The target is an HPt domain-containing protein from Gemmobacter.

Target sequence: MFGWFRIEGFLMDLLDTSVIDDVRDALGDDAYLGFVRRMLSEMRGLGPVLTGLQGDPEALAQAAHRAAGSAVSVGASGLHGRLKAIEDSARAGGDCSALVGGLDAEIDATEAAIGALLA

Starting minibinder sequence: DRSSRDEERRIFRYMLKTLKEARQILKEYRRRSGDDGDDEAAEEAREQILIEAAFLFFNFFFYW

Backbone model:
């Protein structure tokens, strides 16, 4: 359990503000906001894609793994956790339907939270 | 793997450092060209270059 035991608040946290601050410092706020919008827009198509991959666990896990990396890059710790859970469930042969079903709502909440943070 | 998380953080920070340097180079290039207009189009173009670089950089790194 690498570092998981120290995240208390933590199932409901959408954002890692330390990561966000680092990326904002590198890009500036305007470019950061554009980067976030593009990454989350790419992720919005994932629900149907992941649902369609339910018969191919390795492809499902790989798609979730890549998306989890995208979530890290924008500081979306909540999305990262959901996508990692999808990846882990896929590799274990589990049913990740509920996790996938919540994905778009969490993407919407993440975009709103980042927008409010930058406002 | 306990060492791989540290390596991922290190690579992520290196990517951010590279992007920050690219941003600075773009700002200095315009200054040296003697363009006395910091017009909105030039600033927007610089932002789009950074957005594209960040998008490609992070997608390339995590696409394995």
């Amino acid at each position: 359990m690498f570092g998981w035991f120290r995240i208390e608040g933590f199932l409901m946290d959408l954002l890692d503000t330390s990561v966000i601050d680092d990326v904002r410092d590198a890009l500036g706020d305007d470019a950061y906001l554009g980067f976030v919008r593009r990454m989350l827009s790419e992720m919005r198509g994932l629900g149907p894609v992941l649902t369609g991959l339910q018969g191919d666990p390795e492809a499902l896990a790989q798609a979730a793994h890549r998306a989890a990396g995208s979530a890290v890059s924008v500081g979306a710790s909540g999305l990262h956790g959901r996508l990692k859970a999808i990846e882990d469930s896929a590799r274990a042969g589990g049913d990740c339907s509920a996790l996938v079903g919540g994905l778009d709502a969490e993407i919407d909440a993440t975009e709103a939270a980042i927008g409010a943070l930058l406002a | 793997d306990r060492s791989s998380r540290d390596e991922e953080r290190r690579i992520f920070r290196y990517m951010l450092k590279t992007l920050k340097e690219a941003r600075q180079i773009l700002k200095e290039y315009r200054r040296r060209s003697g363009d006395d207009g910091d017009d909105e189009a030039a600033e927007e173009a610089r932002e789009q270059i950074l957005i594209e670089a960040a998008f490609l950089f992070f997608n390339f790194f995590f696409y394995w």

All structures and binding effects described here are computed predictions, not measurements.

The first mutant, F12W+A54V+F55N+F62M, changes four binder residues that lie against the target: Phe12 on Val19 and Ser73, Ala54 on Leu27 and Phe35, Phe55 on Arg38, Met39 and Glu42, and Phe62 on Gly69. This form is predicted to grip the target far less tightly than the starting design. No reliable bound structure emerges, and no single substitution can be blamed.

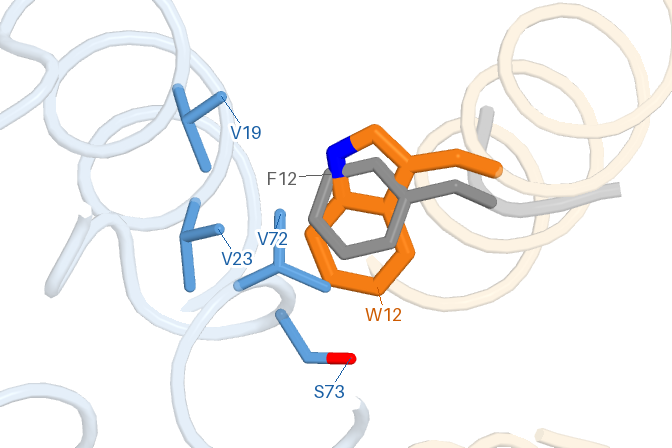
F12W is shown with the old side chain gray, the new one orange, and target Val19, Val23, Val72 and Ser73 blue. Here and below, any dashes link polar atoms that lie close in one sampled model; only those that persist from model to model count as bonds in the text.

I51V+N59K alters binder Ile51, which rests on target Ala31 and Gly34, and Asn59, which grazes target Met39 and Ser70. The mutant is modelled as neither stronger nor weaker, so the starting design stays. Val51 keeps both contacts and adds target Phe35, while Lys59 forms a salt bridge with target Glu42. These additions bring no evident net benefit.

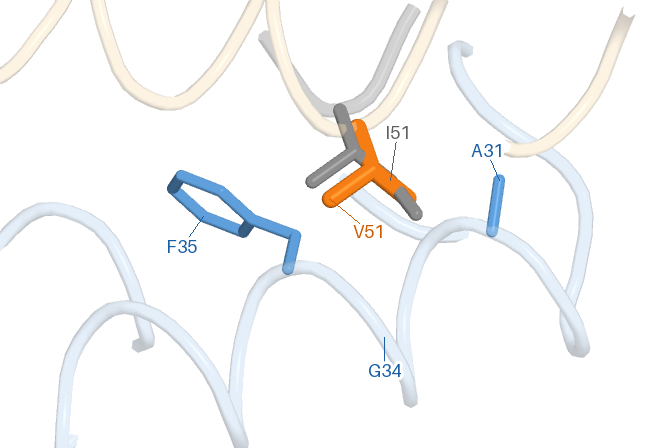
I51V is shown with target Ala31, Gly34 and Phe35.

L16I+F55K replaces binder Leu16, which sits against target Asp22, Val23 and Ala26, and Phe55, which covers target Arg38, Met39 and Glu42. The mutant is expected to lose much of its affinity. Its placement is uncertain, but isoleucine branches closer to the backbone than leucine and may fit poorly, and lysine may be repelled by target Arg38.

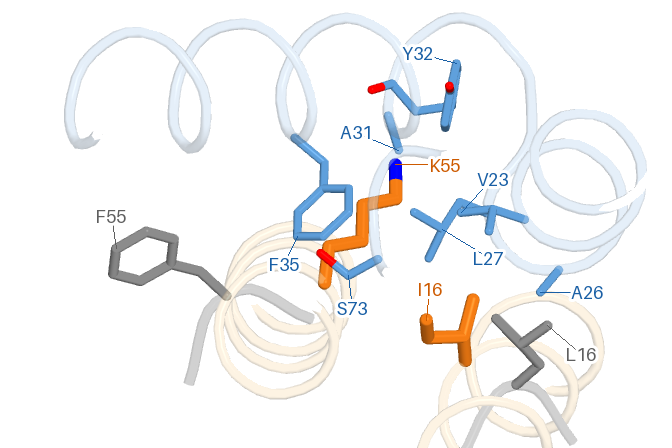
L16I+F55K is laid onto the earlier design's pose, with target residues including Val23, Ala26, Leu27 and Phe35.

D1R+R5T+F12V changes binder Asp1 and Arg5, neither in steady contact, along with Phe12, which touches target Val19 and Ser73. The predicted grip is looser. The new contacts cannot be assigned, though valine may be too short to fill the space of the phenyl ring.

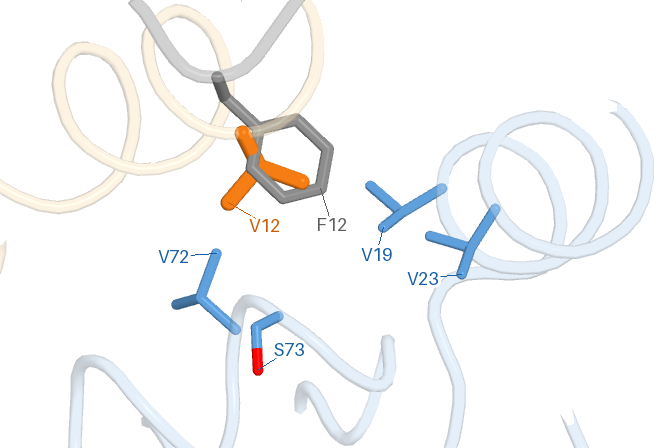
F12V is shown with target Val19, Val23, Val72 and Ser73.

D1T+K20I+E47D alters binder Asp1, Lys20 and Glu47. Asp1 has no steady partner, Lys20 pairs with target Asp25 and touches Ala26, and Glu47 lies against the like-charged target Asp30. The mutant is computed to be the weaker binder. Its bound position is unclear, but isoleucine cannot form the salt bridge, a plausible cost.

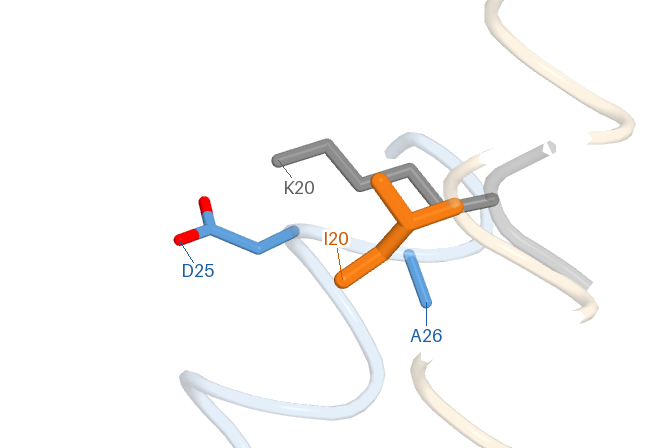
K20I is shown with target Asp25 and Ala26.

R30I+I51T+F55Y+F58V changes binder Arg30, which has no steady contact, and three residues of the binder's second helix. Ile51 meets target Ala31 and Gly34, Phe55 meets target Arg38, Met39 and Glu42, and Phe58 meets target Phe35 and Ser73. Predicted affinity falls sharply. There is no dependable structure to explain this, although a polar threonine may suit the nonpolar site of Ile51 poorly.

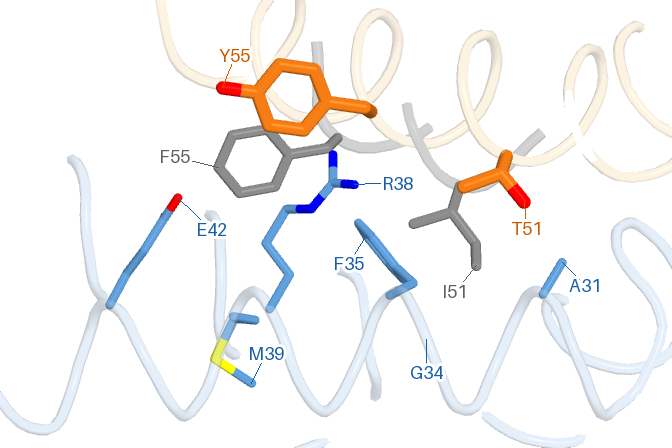
F55Y and I51T are shown with target Ala31, Gly34, Phe35, Arg38, Met39 and Glu42.

E47I+F55Y replaces binder Glu47, beside target Asp30, and Phe55, on target Arg38, Met39 and Glu42. This form is predicted to grip more tightly and becomes the best design so far. Tyr55 keeps the ring's contacts and adds a hydrogen bond to target Glu42, while Ile47 lies against target Asp30 and Ala31. Binder Arg23 also gains a hydrogen bond to the backbone of target Asp25. The new bonds and the removal of a repelling charge may each contribute.

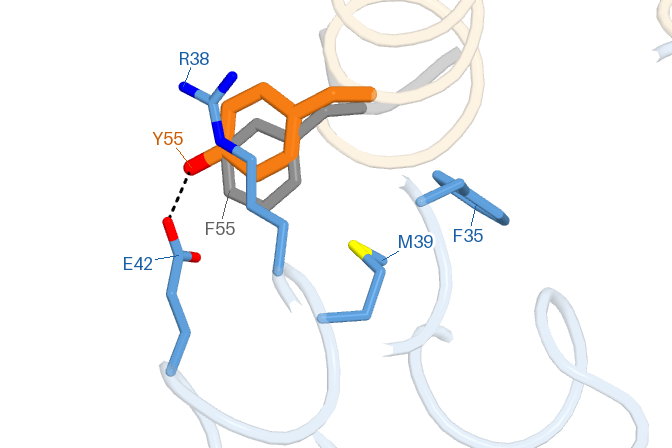
F55Y is shown with target Phe35, Arg38, Met39 and Glu42.

L16V+E52A shortens binder Leu16, on target Asp22, Val23 and Ala26, and Glu52, which forms a salt bridge with target Arg38. Built from the best design so far, it is modelled as a much weaker binder. It cannot be placed reliably, but reduced nonpolar contact and loss of the charge pair are both likely costs.

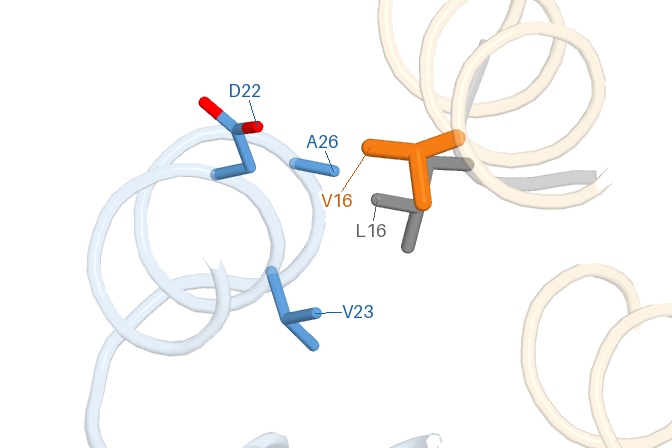
L16V is shown with target Asp22, Val23 and Ala26.

L19V+K20I changes binder Leu19, which touches target Leu27, and Lys20, the partner of target Asp25 and Ala26. A large loss of affinity is expected, and the bound geometry is uncertain. Both mutants containing K20I fare worse, which suggests that its salt bridge matters, though neither isolates the substitution.

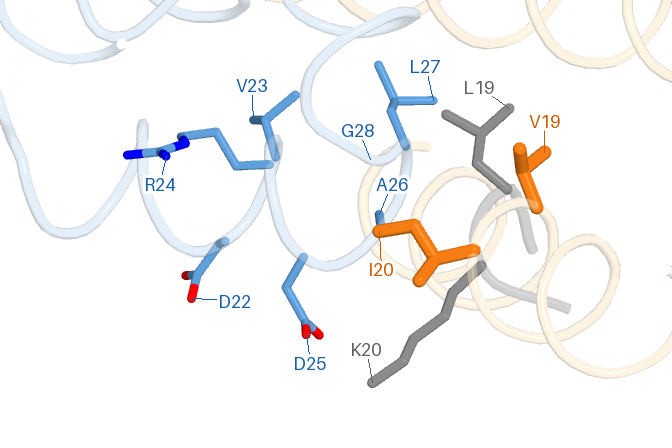
L19V+K20I is laid onto the earlier design's pose, with target Asp22 through Gly28.

N59K+W64Q alters binder Asn59, now only brushing target Glu42, and Trp64, which has no steady contact in this design. The computed grip tightens, and both substitutions are carried forward. Lys59 lies along target Met39 and forms a salt bridge with Glu42, while Gln64 finds no steady partner. Lysine's long, positively tipped chain suits this site, but N59K gave no net gain alongside I51V, so its share is uncertain.

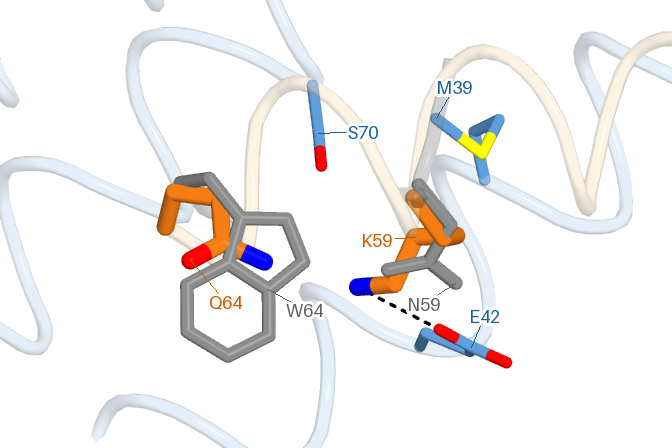
N59K+W64Q is shown with target Met39, Glu42 and Ser70.

L16I+Y63D replaces binder Leu16, on target Asp22, Val23 and Ala26, and Tyr63, which leans on target Arg66. The mutant is predicted to bind more weakly than the best design so far. Ile16 no longer reaches target Ala26, and Asp63 scarcely meets Arg66 despite their opposite charges. Poorer packing at either site could account for the result.

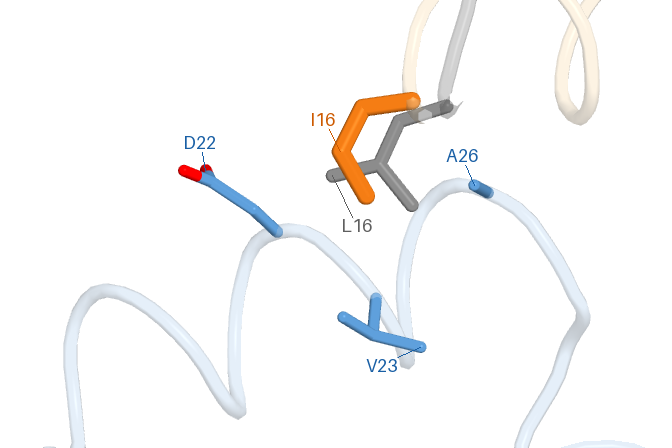
L16I is shown with target Asp22, Val23 and Ala26.

A22L+R30I+I47D changes binder Ala22 and Arg30, both without steady contacts, and Ile47, on target Asp30 and Ala31. The mutant is expected to gain affinity and becomes the best design so far. Asp47 touches target Ala31 but puts a like charge near Asp30. Binder Ile51 gains target Phe35, and binder Arg23 loses its bond to target Asp25. These contacts do not readily explain the gain. Leu22 and Ile30 remain off the interface but might stabilize the binder's fold.

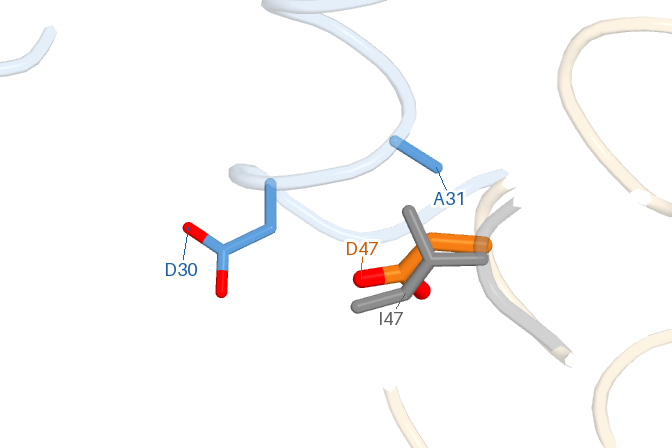
I47D is shown with target Asp30 and Ala31.

S3L+I11G+D39R+F58V alters binder Ser3, Ile11 and Asp39, none in steady contact, and Phe58, on target Phe35 and Ser73. This form is predicted to hold the target more tightly, and all four substitutions are kept. Of the new residues, only Val58 steadily touches the target, at Phe35 and Met39. Binder Phe12 gains contact with target Val23 and Ser73, and binder Phe62 gains a backbone hydrogen bond to target His65. Binder Ala54 loses target Leu27, and Lys59 loses its salt bridge. The smaller valine may let the binder settle differently, but it is not tested alone and also appeared in a mutant that fared far worse.

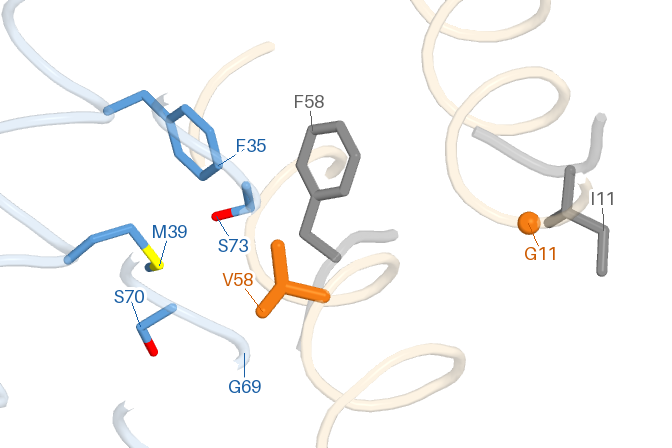
F58V and I11G are shown with target Phe35, Met39, Gly69, Ser70 and Ser73.

I51G+Y55H replaces binder Ile51, on target Ala31, Gly34 and Phe35, and Tyr55, on target Arg38, Met39 and Glu42. The mutant is modelled as by far the weaker binder. His55 preserves tyrosine's contacts, including the hydrogen bond, whereas Gly51 only skims target Ala31 and Phe35. Binder Phe62 also loses its bond to target His65. Glycine is the likelier cause, since it removes a nonpolar side chain and tends to destabilize helices.

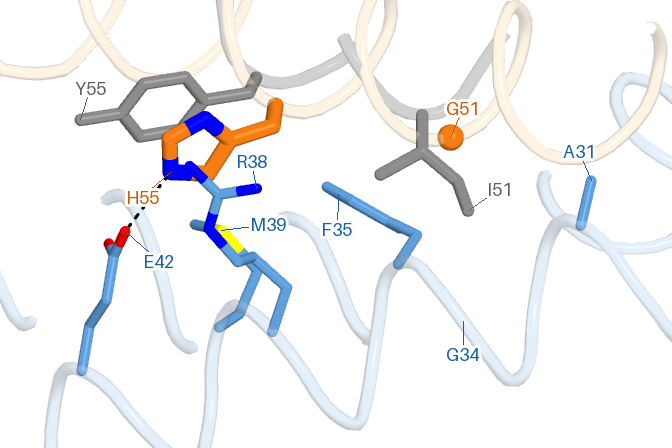
I51G+Y55H is shown with target Ala31, Gly34, Phe35, Arg38, Met39 and Glu42.

L16Y+E52D changes binder Leu16, on target Asp22, Val23 and Ala26, and Glu52, paired with target Arg38. Predicted affinity drops. Asp52 keeps the salt bridge, but Tyr16 loses target Ala26. Binder Phe12 loses target Val19 and Val23, while binder Val58 gains target Ser73. The bulkier tyrosine may disturb how the binder's first helix sits.

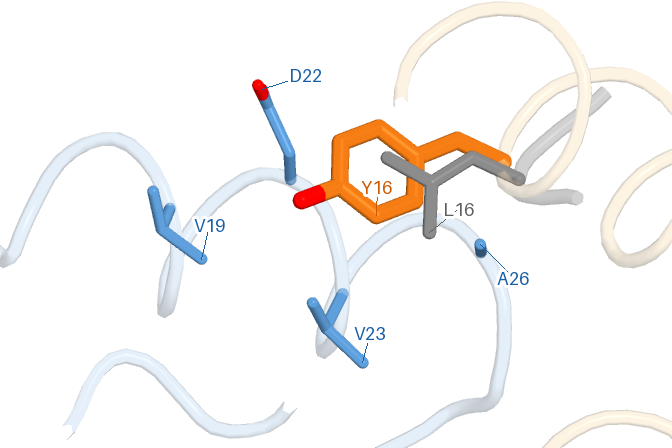
L16Y is shown with target Val19, Asp22, Val23 and Ala26.

D47T+I51L alters binder Asp47, near target Asp30 and touching Ala31, and Ile51, on target Ala31, Gly34 and Phe35. This form is predicted to grip far less tightly. Thr47 touches target Asp30 and Ala31 without charge repulsion, and binder Arg23 and Ala54 regain target Asp25 and Leu27, respectively. Leu51, however, loses target Ala31. Isoleucine's shape may therefore matter, although the contacts hardly explain so large a decline.

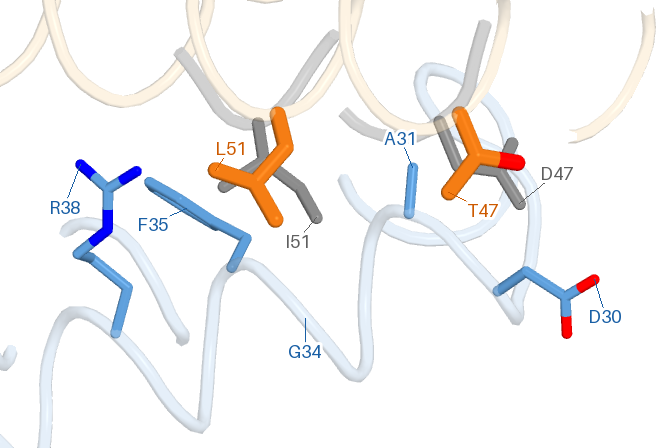
D47T+I51L is shown with target Asp30, Ala31, Gly34, Phe35 and Arg38.

The best design overall carries S3L+I11G+A22L+R30I+D39R+E47D+F55Y+F58V+N59K+W64Q. It is predicted to bind far better than the starting design, and its interface is modelled with confidence.

Final sequence: DRLSRDEERRGFRYMLKTLKELRQILKEYIRRSGDDGDREAAEEARDQILIEAAYLFVKFFFYQ

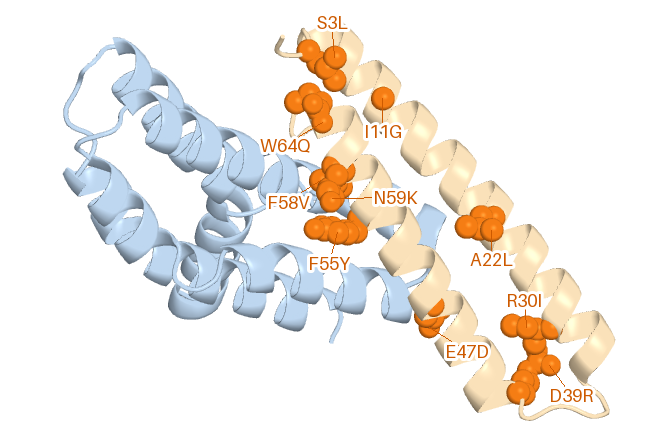
The final complex is shown with the target pale blue, the binder pale orange, and side chains that differ from the start as orange spheres.

On the binder's first helix, the predictions favor nonpolar side chains: Phe12 against target Val19, Val23 and Ser73, Leu16 against target Asp22, Val23 and Ala26, and Leu19 against target Leu27. Beside them, Lys20 pairs with target Asp25, and Arg23 bonds to the backbone of target Leu27.

On the second helix, they favor Ile51 over target Ala31, Gly34 and Phe35, with the compact Ala54 and Val58 also on Phe35. An acidic residue at binder position 52 complements target Arg38, and Tyr55 offers a ring for target Arg38 and Met39 plus a hydroxyl for Glu42. At the binder's end, Phe62 and Gln64 make backbone hydrogen bonds to target His65, while Tyr63 rests on target Arg66 and bonds to Ser70. Binder position 47 shows no clear preference, and the salt bridge from Lys59 appears dispensable.

Because every mutant combines substitutions, these preferences are inferences. The predictions argue against replacing binder Phe12 or Leu16, even with other hydrophobic residues, removing the charge at position 20 or 52, giving up the ring at 55 or 63, or exchanging Ile51 for glycine, threonine or leucine.